Client: Which surface of the target does this minibinder cover?

Consultant: The target is a bacterial DUF4738 domain-containing protein, and the 65-residue binder lies across several strands, neighbouring loops and helical stretches. All structures and binding effects here are computed, not measured.

Client: The target sequence is: MKISTCLCLLGFLACLSCKSDAKSGEAERTDLHVVAKPDMQDKSSERMPISDVTTRFRFRGKPCEAQVFRTPDETLPRVKDEEGNEYVDNRITLRITSEGKTLVDRSFTKDNFASVVEPRFLQHSIFEGLVYDTVTSQGVVFAASVSYPQSDLYVPIRLTLTSGGHIAMETEDLLDTYTDGGE

The starting binder is: MVRSKKDFFKELYEALVKYLKSKSDILSEEEIEEYLSIFRETEDGPPPDIVRVFREIVNEVESLQ

The predicted pose of the binder on its target:
């Protein structure tokens, strides 16, 4: 088995580790207290980097692309942690095209997952990610996550885009399949 | 529900090790280690596509049979 095939499929992974956190703040000024003047929307709230990832896959014999664009959205309610730190929540746009034709063009916020995420956790979470997973006979599957900001705690969500444009959501069950939970 | 990212990764890694070793009739120890090397944390913790990585490794090995 050639391992390089797996490596090619992992190629979009780099976006996480290169948050361009080297936003070398243009604030090179020796400032005693306030380049961080209350530019009220930015310097007091934490933001995830913008992410724009395209994944190519085949579905029902046709080449497809999924473009996933995550951005902080200033119009969404801020999220506060227990220490009072504020975080800007994200909006994620998903566009799936095949042979030049748009099949899916959807915008998601964390509230789209209210049916599978306990309300208090959702309230204190940000919409962290949406990534292509696989295809099945039922549709195209993505892994979504909502998380406490800057925390190890999250809810992984399996999101399936079925024929006819419907969306099914459920908790992630991968471990059940591979840990002898199967029948 | 709510999971720890590190715990979920550890559980998936352990499941993958068990699965790959169950295929020792078609995989050498070196091949098993190569697959496991793909399934690892980045500097920022588990990558967000870890479920896809797991599934693709399993699917590739299944295709050898």
């Amino acid at each position: 088995m050639k391992i390089s095939t797996c490596l090619c499929l992992l190629g979009f992974l780099a976006c996480l580790s290169c948050k361009s956190d080297a936003k070398s703040g243009e604030a090179e000024r020796t400032d005693l207290h306030v380049v961080a003047k209350p530019d009220m929307q930015d310097k007091s709230s934490e933001r995830m980097p913008i992410s724009d990832v395209t994944t190519r896959f085949r579905f029902r014999g046709k080449p497809c692309e999924a473009q996933v664009f995550r951005t902080p959205d200033e119009t969404l309610p801020r999220v506060k942690d227990e220490e009072g730190n504020e975080y800007v929540d994200n909006r994620i746009t998903l566009r799936i095209t095949s042979e030049g034709k748009t099949l899916v063009d959807r915008s998601f916020t964390k509230d789209n997952f209210a049916s599978v995420v306990e309300p208090r956790f959702l309230q204190h979470s940000i919409f962290e990610g949406l990534v292509y997973d696989t295809v099945t006979s039922q549709g195209v599957v993505f892994a979504a996550s909502v998380s406490y900001p800057q925390s190890d705690l999250y809810v992984p969500i399996r999101l399936t885009l079925t024929s006819g444009g419907h969306i099914a959501m459920e908790t992630e069950d991968l471990l059940d399949t591979y840990t002898d939970g199967g029948e | 529900m709510v999971r720890s990212k590190k715990d979920f990764f550890k559980e998936l890694y352990e499941a993958l090790v068990k699965y790959l070793k169950s295929k020792s009739d078609i995989l050498s120890e070196e091949e098993i280690e190569e697959y496991l090397s793909i399934f690892r944390e980045t500097e920022d913790g588990p990558p967000p596509d870890i479920v896809r990585v797991f599934r693709e490794i399993v699917n590739e090995v299944e295709s050898l049979q």

True or false: in the first trial, Arg3Met with Glu34His changes binding very little.

Consultant: False; predicted binding deteriorates, so the starting design remains the incumbent, our best so far. Met3 keeps the loop's contacts with target Tyr154 and Pro156 and adds Leu175, but loses arginine's hydrogen bond to the target's Glu172 backbone. His34, in the binder's second helix, makes no lasting contact. The pose shifts, and neither mutation can be blamed alone.

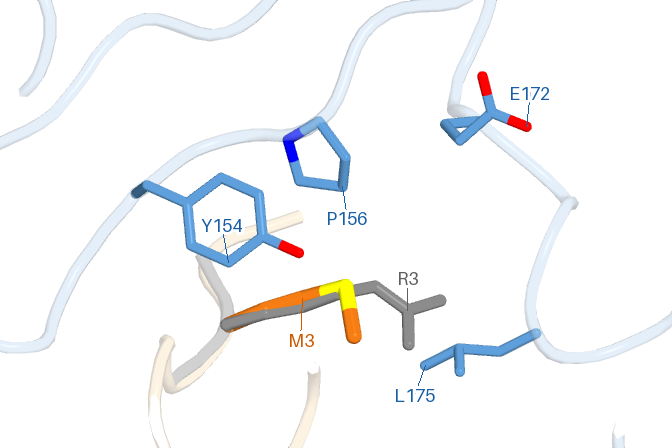
Arg3Met, with the old side chain gray, the new one orange, and target Tyr154, Pro156, Glu172 and Leu175 blue. Each close-up shows one of several predicted models, with close polar atoms joined by dashes; only those that persist from model to model count as bonds in the text.

Client: If Pro48Glu were the only difference from the incumbent, would binding remain the same?

Consultant: No, it is predicted to increase, and Glu48 is carried forward. In the binder's third helix, proline only grazes target Val131. Glutamate rests against it and forms a salt bridge with target Arg70 as the pose shifts. Its reach and polar tip probably suit these strands.

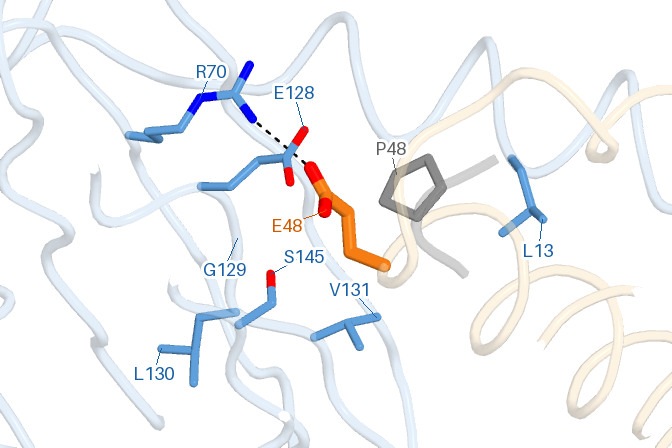
Pro48Glu, with target Arg70, Glu128, Val131 and Ser145.

Client: Does Leu12Tyr weaken or strengthen the grip?

Consultant: It greatly weakens the modelled grip. Leu12, in the binder's first helix, leans on target Tyr178, whereas tyrosine finds no stable partner and the binder moves. The larger ring may not fit leucine's space.

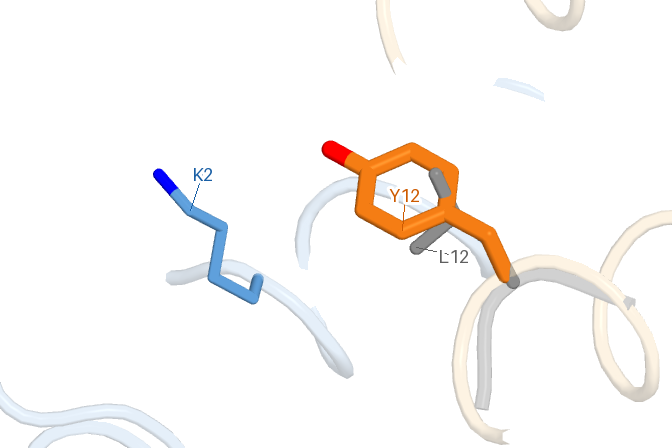
Leu12Tyr, with the old binder laid onto the new pose and target Lys2 drawn.

Client: Explain what Lys5Val does to binding.

Consultant: It severely impairs predicted binding. Lys5, in the first helix, forms a salt bridge with target Glu128, hydrogen-bonds to target Ser151 and Asp152, and lies against target Tyr154. Valine lacks that reach and charge, a plausible cause, but its pose is too uncertain to say which contacts survive.

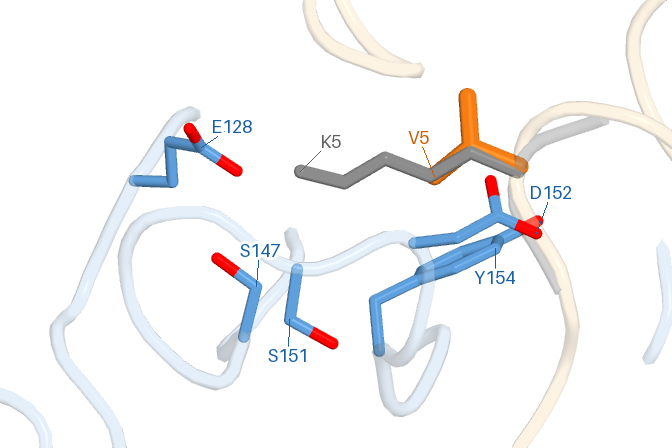
Lys5Val, with target Glu128, Ser151, Asp152 and Tyr154.

Client: Does Glu34Arg with Glu56Leu strengthen binding?

Consultant: No, computed binding stays about the same, so neither is kept. The pose shifts, but these helical positions have no persistent target contact before or after.

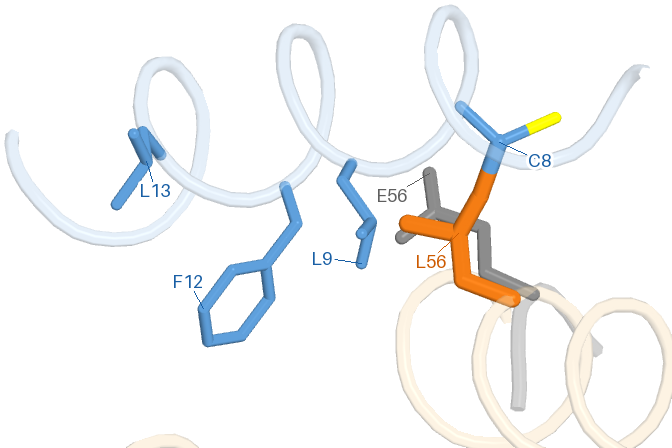
Glu56Leu, with target Leu9, Phe12 and Leu13.

Client: True or false: Arg55Asp changes the incumbent's binding very little.

Consultant: True, as predicted, and the incumbent stays. Arg55, in the third helix, pairs with target Asp133 and touches target Thr134 and Tyr178; aspartate merely brushes target Tyr132. That salt bridge seems dispensable, though new contacts elsewhere may compensate.

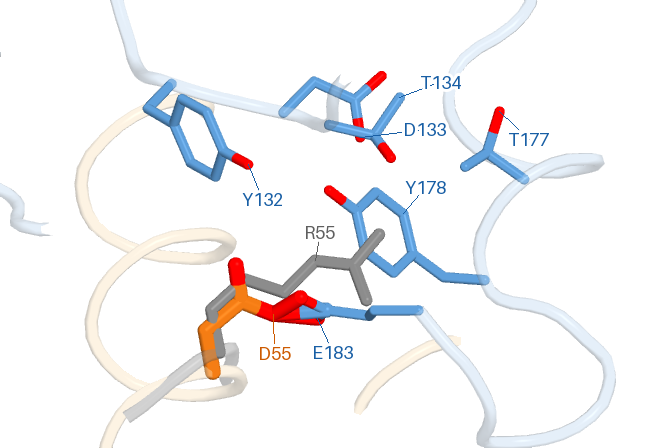
Arg55Asp, with target Tyr132, Asp133, Thr134 and Tyr178.

Client: With Glu48Arg as the only change, would binding hold steady?

Consultant: No, it is expected to fall sharply. Glutamate pairs with target Arg70, while the arginine variant has no reliable pose. Repulsion between positive charges, or the added bulk, could be responsible.

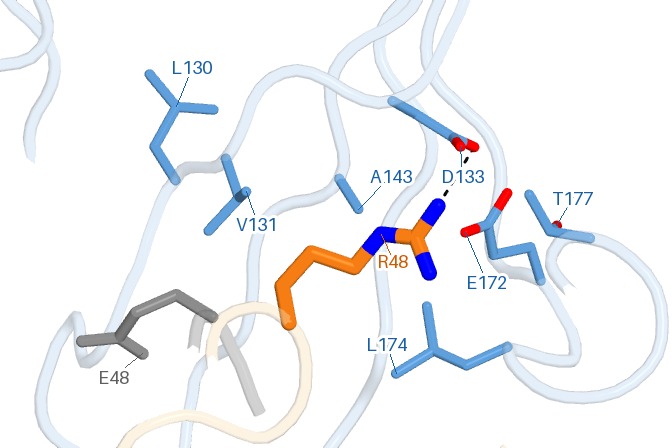
Glu48Arg, with target Leu130, Val131, Asp133 and Ala143.

Client: Do Met1Pro and Leu27Val together loosen or tighten the grip?

Consultant: They tighten the predicted grip, and both join the incumbent. At the binder's tip, methionine skims several target residues, while proline settles on target Thr171. Binder loop position 27 has no steady contact either way. Meanwhile, binder Glu48 trades its Arg70 salt bridge for packing against target Gly129, Leu130 and Ala144, so that bridge appears optional. The trial cannot divide the credit between the mutations.

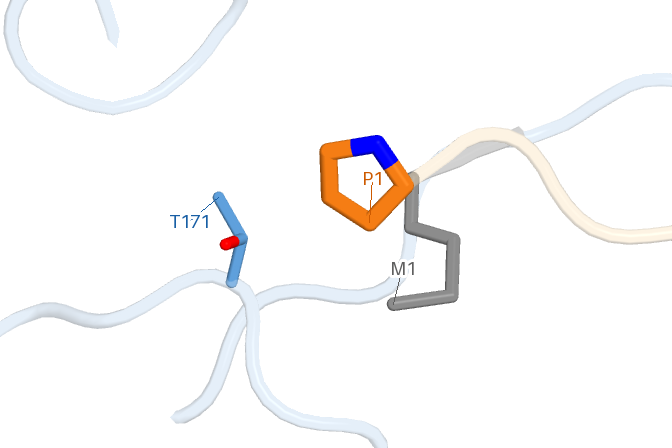
Met1Pro, with target Thr171.

Client: What does Gly45Ser do to binding?

Consultant: It greatly impairs modelled binding. Neither residue holds the target, so direct contacts do not explain it. The pose shifts, and this binder loop may need a backbone shape that glycine adopts more easily.

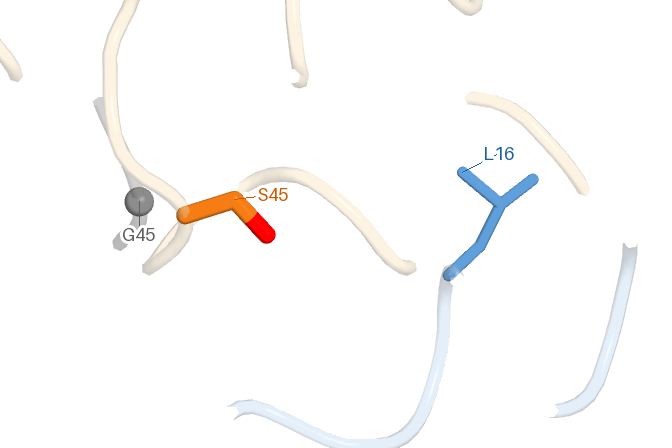
Gly45Ser, with target Leu16.

Client: Does Ser4Phe with Val51Trp strengthen binding?

Consultant: No, predicted binding is about level, and neither is retained. In the binder's opening loop, Phe4 exchanges a hydrogen bond to target Asp152 for packing against it and Leu153. In the third helix, Trp51 keeps target Val131 and Tyr178, adding Leu174 and a hydrogen bond to the Tyr132 backbone. Binder Arg55 loses its salt bridge, so gains and losses may cancel.

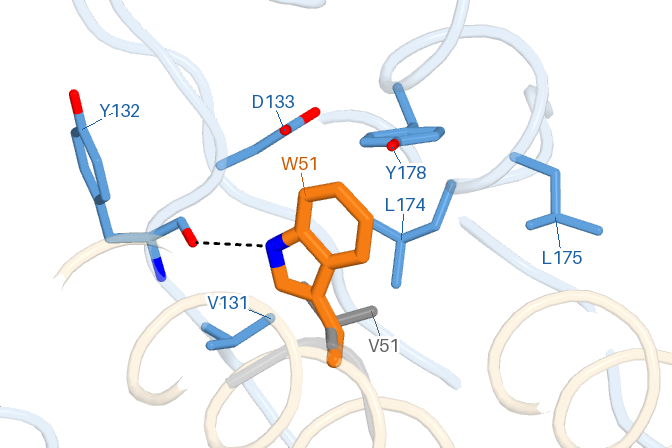
Val51Trp, with target Val131, Tyr132, Leu174 and Tyr178.

Client: True or false: Lys5Val makes little difference on the present incumbent.

Consultant: False; computed binding deteriorates. Here valine keeps the backbone hydrogen bonds to target Asp152 and the packing against Asp152 and Tyr154. It loses the bonds to target Glu128 and Ser151, suggesting that lysine's charged tip matters in both trials.

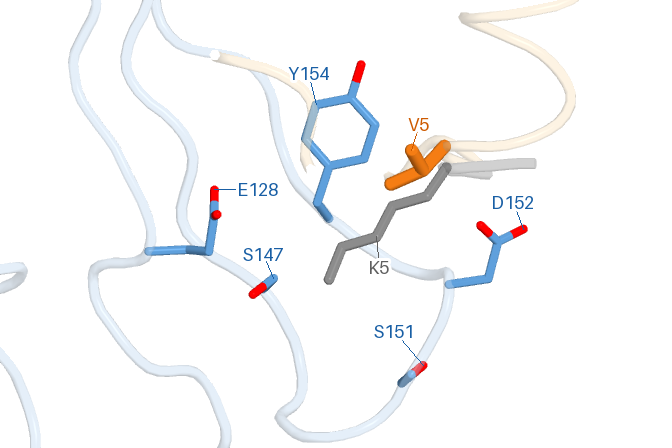
Lys5Val, with target Glu128, Ser147, Ser151, Asp152 and Tyr154.

Client: If Phe8Ala were the only difference, would binding remain the same?

Consultant: No, the prediction is a large decrease. Phe8, in the first helix, rests on target Leu175, while alanine hardly reaches that residue or target Tyr154. Removing the ring probably leaves a hydrophobic gap.

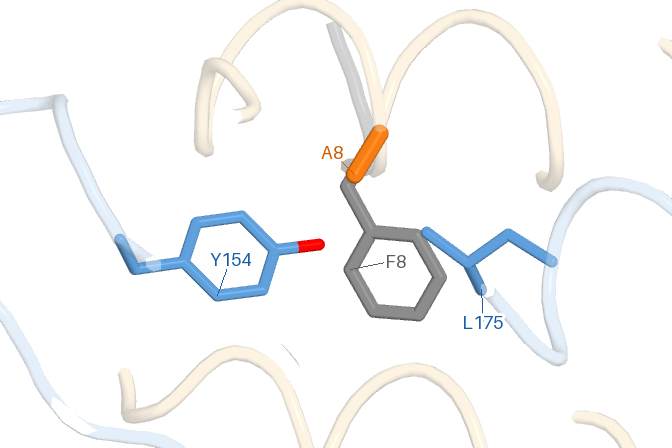
Phe8Ala, with target Tyr154 and Leu175.

Client: Does Glu48Asp with Leu64Asp weaken or strengthen the grip?

Consultant: The modelled grip is much weaker. The shorter Asp48 still hydrogen-bonds to target Ser145 and gains a bond to the target's Leu130 backbone, but loses the Ser145 backbone bond and packing against Leu130, Ala144 and Ser145. Near the binder's end, Asp64 grazes target Met1, where leucine has no steady contact. Lost reach at 48 is plausible, but either mutation could contribute.

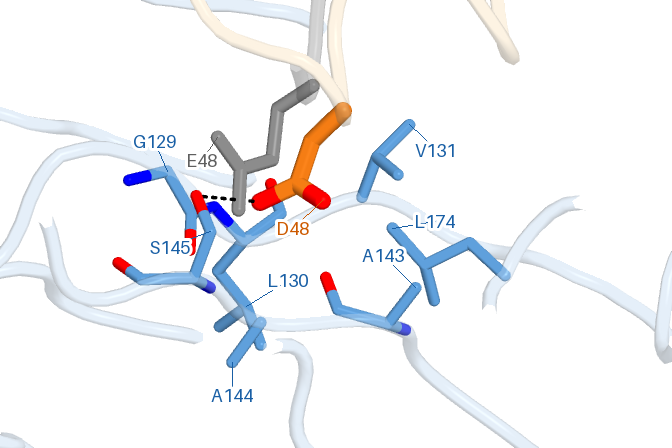
Glu48Asp, with target Gly129, Leu130, Val131, Ala144 and Ser145.

Client: Explain what Ile38Trp with Arg55Leu does.

Consultant: It leaves predicted binding essentially unchanged, and the incumbent stands. Position 38, in the second helix, has no lasting target contact with either side chain. Leu55 still touches target Asp133 without the salt bridge or hydrogen bond, again suggesting that arginine is unnecessary there.

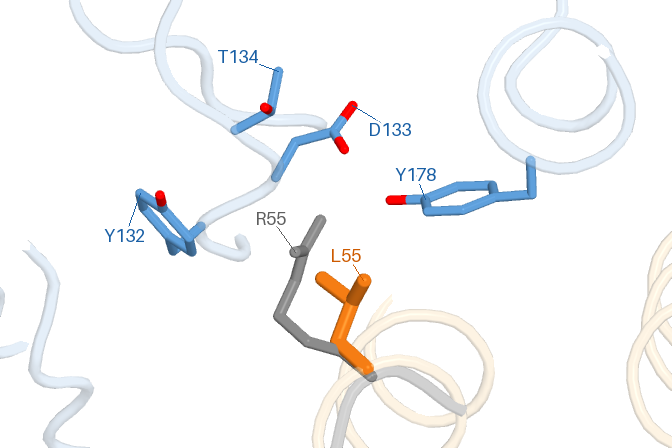
Arg55Leu, with target Tyr132, Asp133, Thr134 and Tyr178.

Client: Does Val53Leu in the binder strengthen binding?

Consultant: No, computed binding gets far weaker. Neither side chain engages the target steadily, so the contacts leave this unexplained. Leucine might disturb how the third helix fits within the binder.

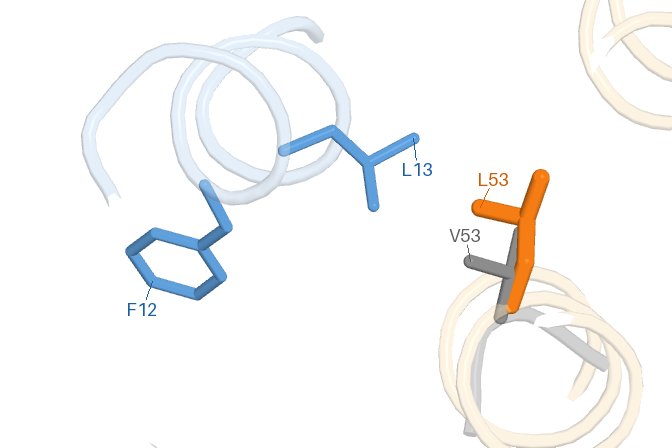
Val53Leu, with target Phe12 and Leu13.

Client: True or false: Leu12Asp changes binding very little.

Consultant: False; binding is predicted to decline. The contact with target Tyr178 disappears and the pose shifts. Together with the tyrosine trial, this suggests a preference for a medium-sized nonpolar side chain.

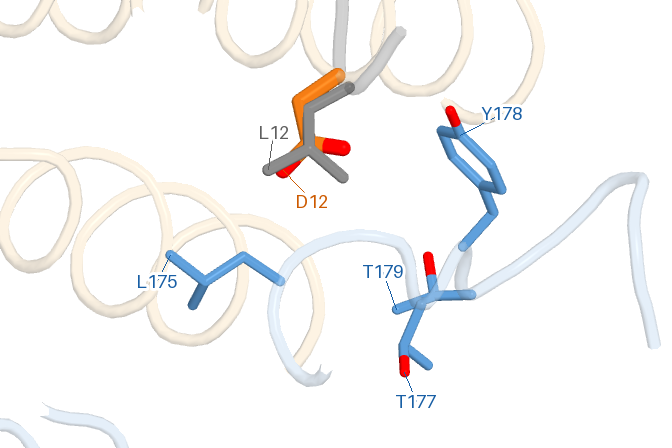
Leu12Asp, with target Leu175, Tyr178 and Thr179.

Client: With Pro46Arg alone, would binding remain the same?

Consultant: Yes, it is expected to stay about the same, so proline remains. Both loop residues touch target Met48 and Glu128. Arginine adds a salt bridge to Glu128 but approaches the target's positive Arg70, which may offset the gain.

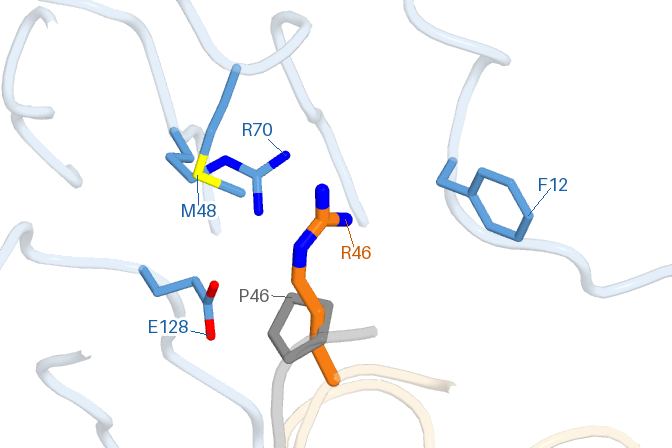
Pro46Arg, with target Met48, Arg70 and Glu128.

Client: Which design is best overall?

Consultant: The one carrying Met1Pro, Leu27Val and Pro48Glu, predicted to bind far better than the start, with a confidently modelled interface.

Its sequence is: PVRSKKDFFKELYEALVKYLKSKSDIVSEEEIEEYLSIFRETEDGPPEDIVRVFREIVNEVESLQ

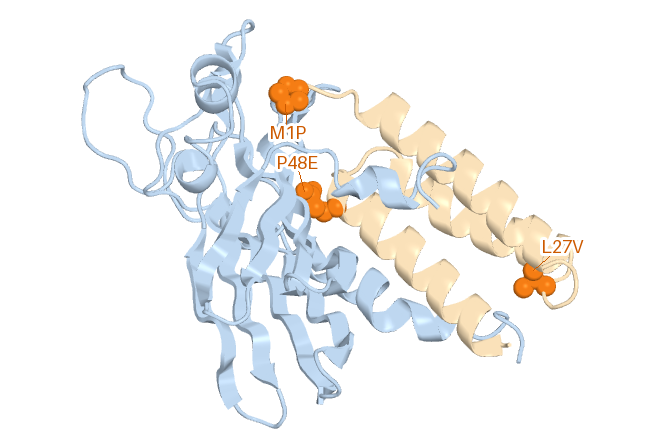
The final complex, with the target pale blue, the binder pale orange, and side chains that differ from the start as orange spheres.

Client: What does this target want from a binder?

Consultant: The predictions favor a long, positive side chain at binder position 5, reaching target Glu128, while the nearby binder backbone bonds to target Asp152 and Tyr154. They favor hydrophobic Phe8 and Leu12 against target Leu175 and Tyr178, and glutamate at 48 against the target strands around Val131 and Ser145. Binder Pro1 and Val27 are supported only as a pair.

Within the binder, they argue against valine at 5, alanine at 8, tyrosine or aspartate at 12, and arginine at 48. They also favor keeping Gly45 and Val53, although neither holds the target directly. Positions 46 and 55 tolerate the mutations tried, and an extra salt bridge or a larger side chain does not by itself improve predicted binding.